Q: The target is a TlpA family protein disulfide reductase from Chitinophagia.

Target sequence: MKKLLCALLLLGATSTYAQYTNQTVKVGDIAPELSFNNPEGKAISLKTLNKQRYILVDFWASWCGPCRRANPSLVKFYTEYSKKKFTGAKKGFDILSVSLDNNQEAWVAAIAKDSLYWKNHMSDLKSWQSEAATIYGVQYIPQAFLLDPNGKVLGAYLTADQAIPDIEKLVSTKKRKKFLGIF

Starting minibinder: QPFSEEELRDILKIRFFFRFMRRYPDVSDEDLERLFDRFERLYRDHPGLLSLEEEEFNRAVDEVLAQ

Computed backbone of the complex, before any changes:
């Protein structure tokens, strides 16, 4: 208690209510590799997926109420932005969902119920003992990380939808169409 | 926008369960709930529980056990 208060005061005393941050994977770091099975038992590699793509890595679970509440906004965003062109990323943008479920049926049912229709879903089905959570220092969910095509962490967030303004800035403006409807 | 107070409590509970289940996997769900209620009462006036560093958070959780 006193140690925390003293440390916050030494850090400029701007807030004792610091934002939810990850202490292991930070902005500017190279994101650790993740390779775990999708629901069909096929391994998905983050490093492979990340080649020529911005990736939003989203840690969630079917049993996580706050995660489930954020999912509709993330789906709406994905629907609008998944086909756009992104600066410096020939393959654009995608989402990698990392589930902390321990039951495959619950995991797959939640994907369907929340309409998480992107392809890249992974889990080791170990819930609290998730290796992916250990690698990333994830101590609670939701948490999300935005990666550039080189695997560099551009942002870390409490919820995936908090990444939306940062991702919008990455959309290519290289060629703008002139439409009468713009007016 | 931001999480409601109920949602923030749910996230705090997830963090508590994360610490507890990784360290003490044999505890029953009923005991976990009672331990979390005690944790929440002990720290109800502490601002910024979710922003505590892992070591400090783990110490706060472990104090619930040390009685």
């Amino acid at each position: 208690m006193k140690k925390l208060l003293c440390a916050l005061l030494l850090l400029g005393a701007t807030s004792t209510y610091a934002q939810y941050t990850n202490q292991t994977v930070k902005v500017g770091d190279i994101a650790p590799e993740l390779s775990f099975n999708n629901p069909e038992g096929k391994a998905i590699s983050l490093k492979t997926l990340n080649k020529q793509r911005y990736i939003l890595v989203d840690f969630w679970a079917s049993w996580c109420g706050p995660c489930r509440r954020a999912n509709p906004s993330l789906v709406k965003f994905y629907t609008e932005y998944s086909k756009k062109k992104f600066t410096g990323a020939k393959k654009g943008f995608d989402i990698l969902s990392v589930s902390l479920d321990n039951n495959q049926e619950a995991w797959v049912a939640a994907i369907a119920k929340d309409s998480l229709y992107w392809k890249n879903h992974m889990s080791d089905l170990k819930s609290w003992q998730s290796e992916a959570a250990t690698i990333y220092g994830v101590q609670y969910i939701p948490q999300a990380f935005l990666l550039d095509p080189n695997g560099k962490v551009l942002g870390a967030y409490l919820t995936a939808d908090q990444a939306i303004p940062d991702i919008e800035k990455l959309v290519s403006t290289k060629k703008r169409k002139k439409f009468l409807g713009i007016f | 926008q931001p999480f409601s107070e109920e949602e923030l409590r749910d996230i705090l509970k997830i963090r508590f369960f994360f610490r507890f289940m990784r360290r003490y996997p044999d505890v029953s769900d009923e005991d976990l709930e009672r331990l979390f209620d005690r944790f929440e009462r002990l720290y109800r006036d502490h601002p910024g529980l979710l922003s505590l560093e892992e070591e400090e958070f783990n110490r706060a959780v472990d104090e619930v056990l040390a009685q």

A: Every structure and binding outcome here is predicted, not measured.

Q: The first mutant has tyrosine in place of Phe3, leucine in place of Ile11 and alanine in place of Arg22. What happens?

A: The binder's Phe3 rests on target Pro66, Leu158 and Thr159, and its Ile11 on Pro66, Tyr140 and Pro142. Its Arg22 lies against target Trp128 and hydrogen-bonds to Thr134 and the backbone of Trp128 and Ser130. Computed binding goes down sharply, with no reliable pose. Alanine cannot make those bonds, but any of the changes could contribute.

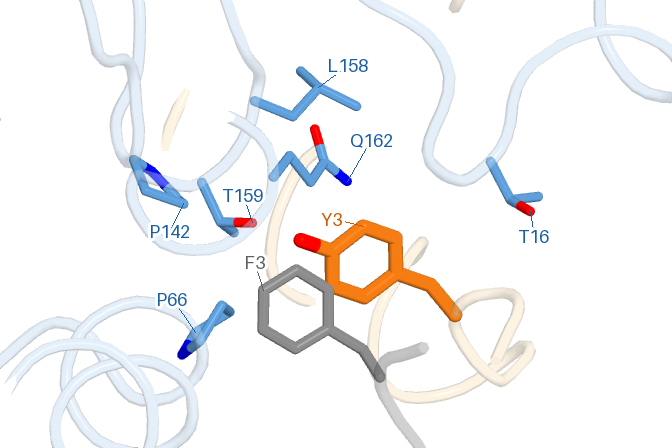
Tyrosine (orange) in place of Phe3 (gray), with target residues including Pro66, Leu158 and Thr159 in blue. Here and below, any dashes link polar atoms that lie close in one sampled model; some don't hold up in repeat predictions, and the text doesn't count them.

Q: What about glycine in place of Phe17, tyrosine in place of Met21 and glutamate in place of His46?

A: Phe17 and Met21, on the binder's first helix, both touch target Trp128, and Met21 has a backbone hydrogen bond with Gln129. His46 has no lasting contact. Computed binding falls steeply, leaving the placement uncertain. Glycine removes a ring and tends to loosen helices, which may be part of the cause.

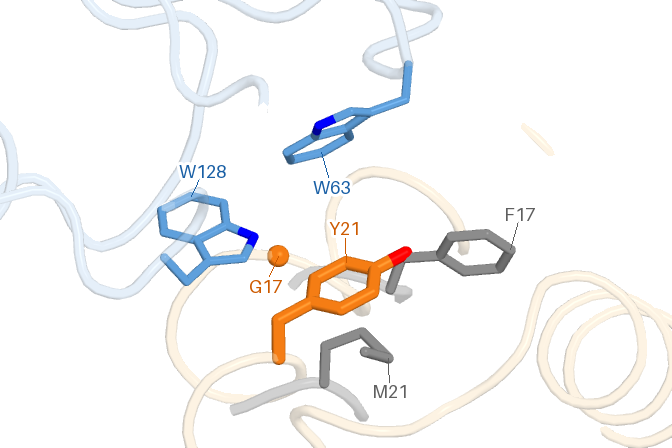
Tyrosine in place of Met21 and glycine in place of Phe17, with target Trp63 and Trp128.

Q: And serine in place of Arg22, alone?

A: This is the arginine bonded to the target's Trp128 loop and Thr134. Computed binding goes far down, and no dependable pose emerges. Serine can hydrogen-bond too, but is probably too short to bridge those partners.

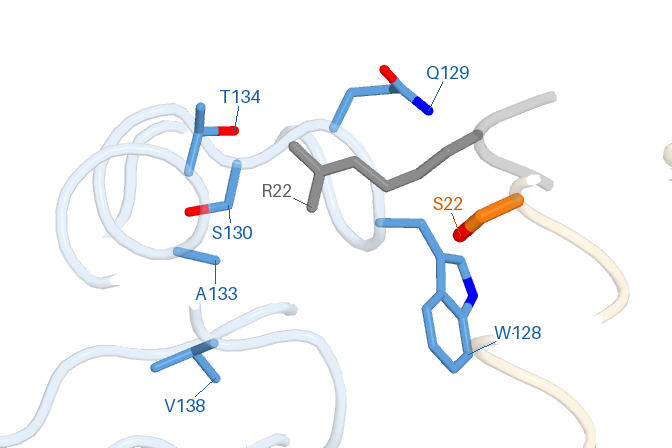
Serine in place of Arg22, with target Trp128, Ser130 and Thr134.

Q: How does lysine in place of Leu50 fare?

A: Leu50, on the binder's third helix, only grazes target Tyr140. Computed binding goes down. Lysine finds no steady partner and the binder shifts, parting Ile11 from target Pro142 and Arg15 from target Gln139. Leucine may help seat the first helix despite its light contact.

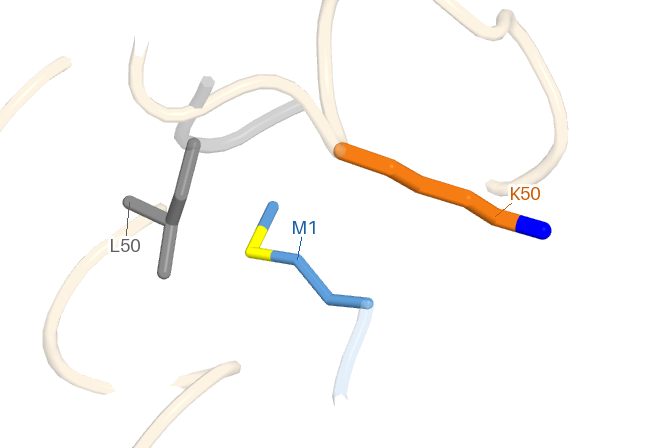
Lysine in place of Leu50, with target Met1 and the old binder laid onto the new pose.

Q: Suppose we put histidine in place of Phe3, leucine in place of Arg15, methionine in place of Phe18 and phenylalanine in place of Tyr43?

A: Phe3 sits on the target's Pro66 patch, while Arg15 hydrogen-bonds to target Gln139 and leans on Tyr140. Phe18 nestles among target Leu100, Trp128, Ala133, Gln139 and Tyr140, and Tyr43 has no regular partner. There is a large drop in computed binding. Without a trustworthy pose, the cause stays unclear. The starting design remains the running best.

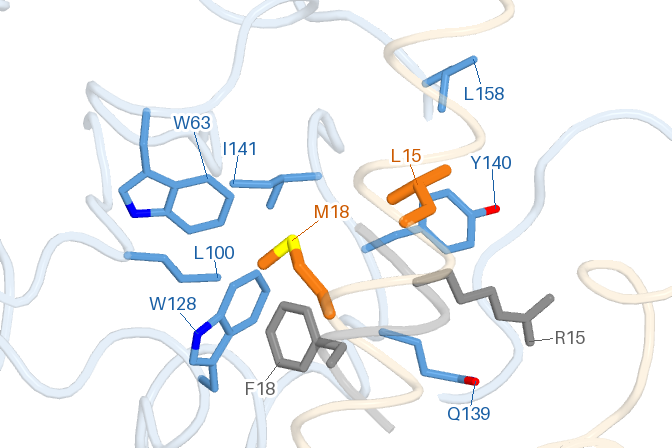
Methionine in place of Phe18 and leucine in place of Arg15, laid onto the earlier pose, with target Trp128, Gln139 and Tyr140.

Q: What does leucine in place of Pro47 do?

A: Pro47, in the binder's third helix, makes no sustained contact. Computed binding goes up, and this mutant becomes the running best. Leucine doesn't engage the target either, but binder Ile14 now reaches target Ile141. The benefit seems indirect, perhaps from lifting proline's constraint on the backbone.

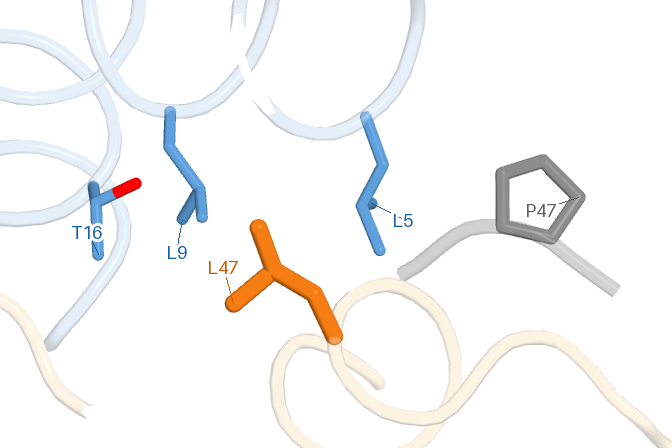
Leucine in place of Pro47, with target Leu5, Leu9 and Thr16 and the old binder laid onto the new pose.

Q: How about aspartate in place of Glu7, glutamate in place of Asp10, methionine in place of Phe18 and arginine in place of Glu63?

A: The binder's Glu7 forms a salt bridge with target Arg69, its Asp10 touches Pro66, and its Phe18 sits between Trp128 and Tyr140. Glu63 has no steady partner. Computed binding rises, so all four changes carry forward.

In a shifted pose, Asp7 and Glu10 both touch target Pro66 and pair with Arg69. Met18 keeps target Leu100, Trp128 and Gln139, binder Ile14 leaves Trp128, and Arg63 stays free. The added salt bridge is a plausible reason, though no change is isolated.

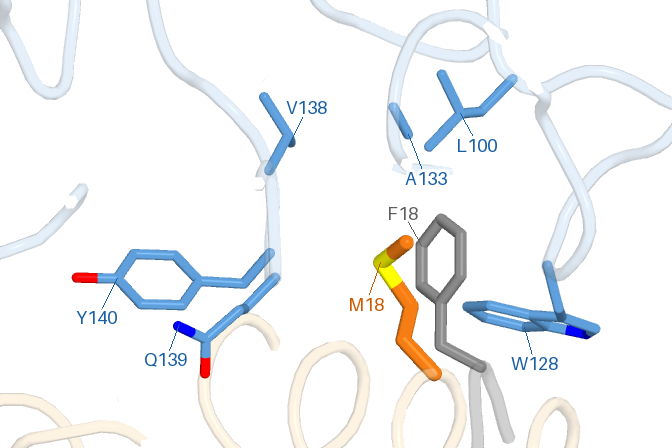
Methionine in place of Phe18, with target Leu100, Trp128, Gln139 and Tyr140.

Q: What follows from valine in place of Asp7, methionine in place of Phe17 and histidine in place of Gly48?

A: Asp7 pairs with target Arg69, Phe17 lies on target Trp128, and Gly48 has no consistent contact. Computed binding drops a long way. Valine merely brushes Arg69, Met17 still meets Trp128, and His48 finds no partner. The binder moves, gaining some contacts while its Ile14 loses target Cys64 and Ile141. The missing salt bridge may be partly responsible.

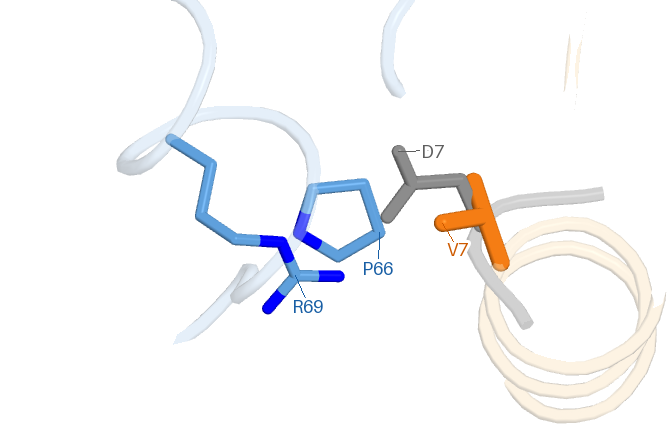
Valine in place of Asp7, with target Pro66 and Arg69.

Q: And lysine in place of Glu10?

A: Glu10 touches target Pro66 and shares Arg69 with binder Asp7. Computed binding goes down heavily, with no convincing pose. The likely reason is that attraction to the arginine turns into repulsion.

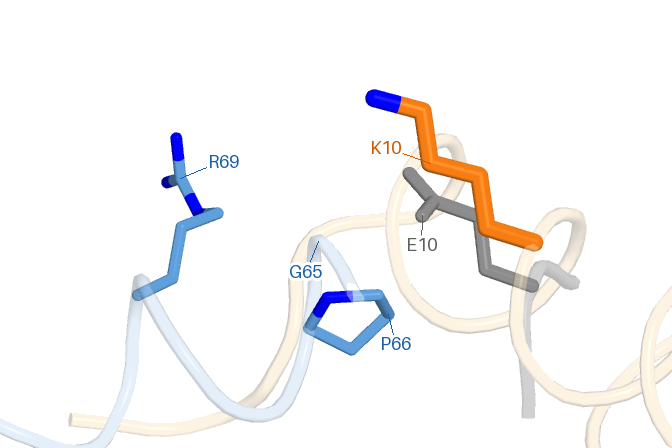
Lysine in place of Glu10, with target Gly65, Pro66 and Arg69.

Q: What of leucine in place of Ile11, lysine in place of Arg15, arginine in place of Glu56 and tyrosine in place of Ala60?

A: Ile11 fits against target Pro66, Tyr140 and Pro142, and Arg15 against target Gln139 and Tyr140. The other two, on the fourth helix, lack steady contacts. Computed binding plunges, and the pose is unresolved. The first two changes preserve chemical character, so exact shape may matter there, but the fourth helix could also be responsible.

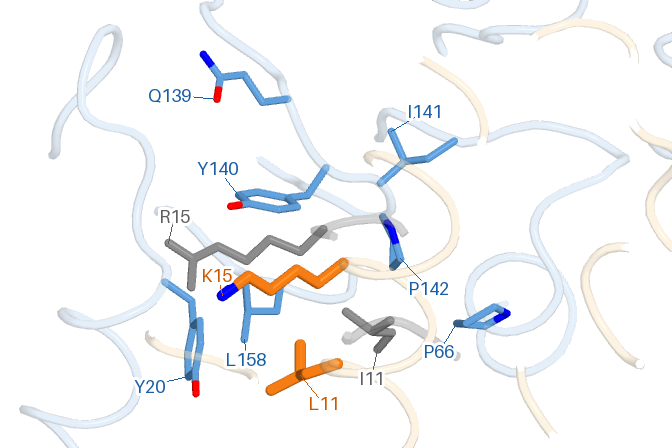
Leucine in place of Ile11 and lysine in place of Arg15, with target Pro66, Gln139, Tyr140 and Pro142.

Q: Take tyrosine in place of Gln1, isoleucine in place of Glu10, serine in place of Glu54 and tyrosine in place of Arg63. What then?

A: Gln1 skims target Asp161, Glu10 pairs with target Arg69, Glu54 touches target Gln139, and Arg63 is free. Computed binding is about level, so the running best stands.

Tyr1 lies against target Arg69, Ala70 and Thr159, with backbone hydrogen bonds to Thr159 and Asp161. Ile10 keeps Pro66 without the salt bridge, Ser54 hydrogen-bonds to Gln139, and Tyr63 stays free. The new contacts may offset the lost charge pair.

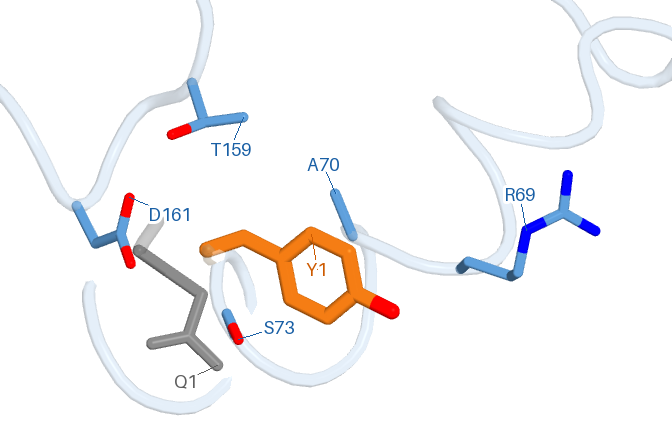
Tyrosine in place of Gln1, with target Arg69, Ala70, Thr159 and Asp161 and the old binder laid onto the new pose.

Q: How does alanine in place of Glu55 compare?

A: Glu55, on the binder's fourth helix, has no lasting target contact. Computed binding hardly moves, and the change is left behind. Alanine has none either, which probably explains it.

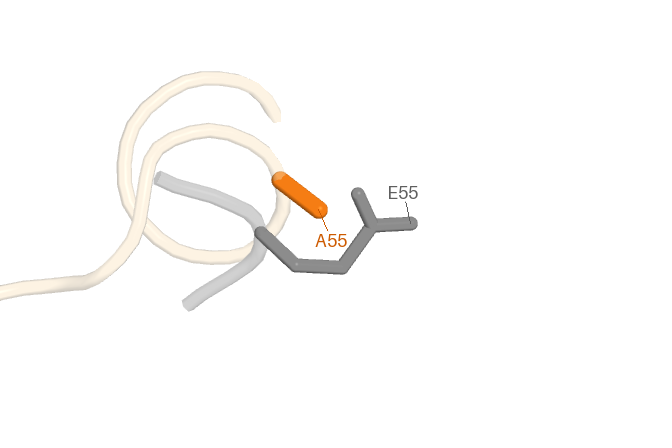
Alanine in place of Glu55, with no target residue close enough to draw.

Q: What about asparagine in place of Gln1, histidine in place of Met21 and arginine in place of Leu42?

A: Gln1 just reaches target Asp161, Met21 meets target Trp128 and Gln129, and Leu42, on the second helix, has no regular contact. Computed binding goes up, making this the running best.

His21 keeps both the Trp128 contact and the backbone bond, Asn1 is free, and Arg42 brushes target Met1. Binder Arg63 gains target Leu4, while Met18 loses target Leu100. Histidine's ring may suit the tryptophan, but these contacts don't clearly explain the gain.

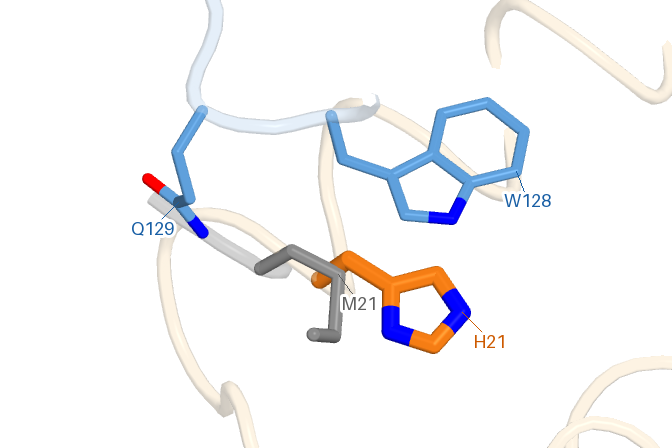
Histidine in place of Met21, with target Trp128 and Gln129.

Q: And glutamine in place of Glu56?

A: The binder's Glu56 has no stable partner. Computed binding stays about the same, and the running best is kept. Glutamine grazes target Ser15, and in a shifted pose Ile14 regains target Trp128 as Arg63 loses target Leu4, possibly an even trade.

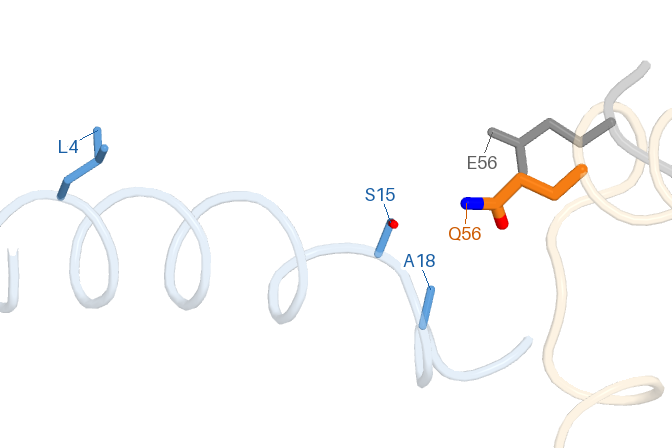
Glutamine in place of Glu56, with target Leu4, Ser15 and Ala18.

Q: What happens with glutamate in place of Asp31, alanine in place of Glu55 and glutamate in place of Gln67?

A: None of these binder residues holds on to the target. Computed binding is essentially unchanged, so nothing carries forward. The replacements also lack steady contacts, and Arg63's loss of target Leu4 appears to cost little.

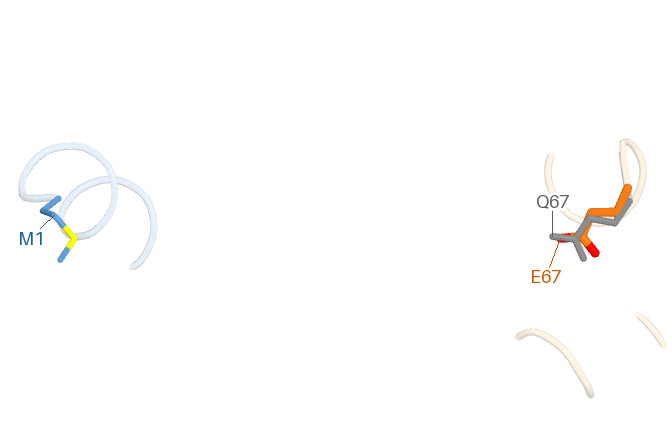
Glutamate in place of Gln67, with target Met1.

Q: Which design is best overall?

A: The one carrying Asn1, Asp7, Glu10, Met18, His21, Arg42, Leu47 and Arg63. Its computed binding is far above the starting design's, and its interface is predicted with confidence.

Final sequence: NPFSEEDLREILKIRFFMRFHRRYPDVSDEDLERLFDRFERRYRDHLGLLSLEEEEFNRAVDRVLAQ

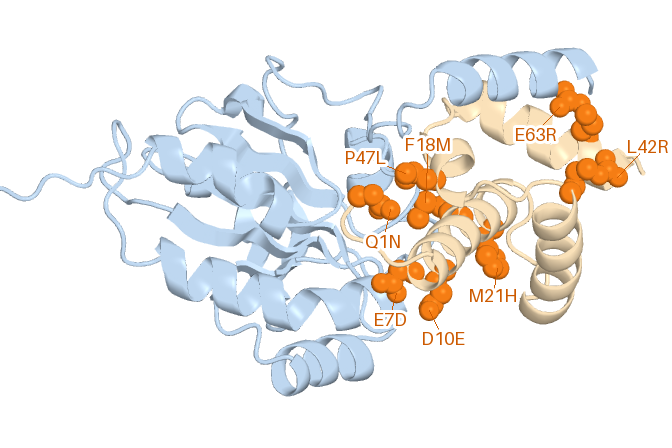
The final complex, with the target pale blue, the binder pale orange and side chains that differ from the start as orange spheres.

Q: What does this target want from a binder?

A: The predictions favor an interface carried by the binder's first helix. Acidic side chains at 7 and 10 face target Arg69. Hydrophobic Phe3, Ile11 and Ile14 cover the target surface around Trp63, Pro66, Tyr140 and Pro142, and Arg15 hydrogen-bonds to target Gln139. Aromatic or sizeable nonpolar side chains at 17, 18 and 21 surround target Trp128. Position 22 favors arginine's long reach to the target's Thr134 and nearby backbone, and on the third helix Leu50 rests against target Tyr140.

Single changes argue against lysine at 10 or 50 and serine at 22. Leucine at 11, removal of the acid at 7 and replacements at 3, 15 or 17 also accompany large falls in computed binding, but only alongside other changes, so those cautions are less certain.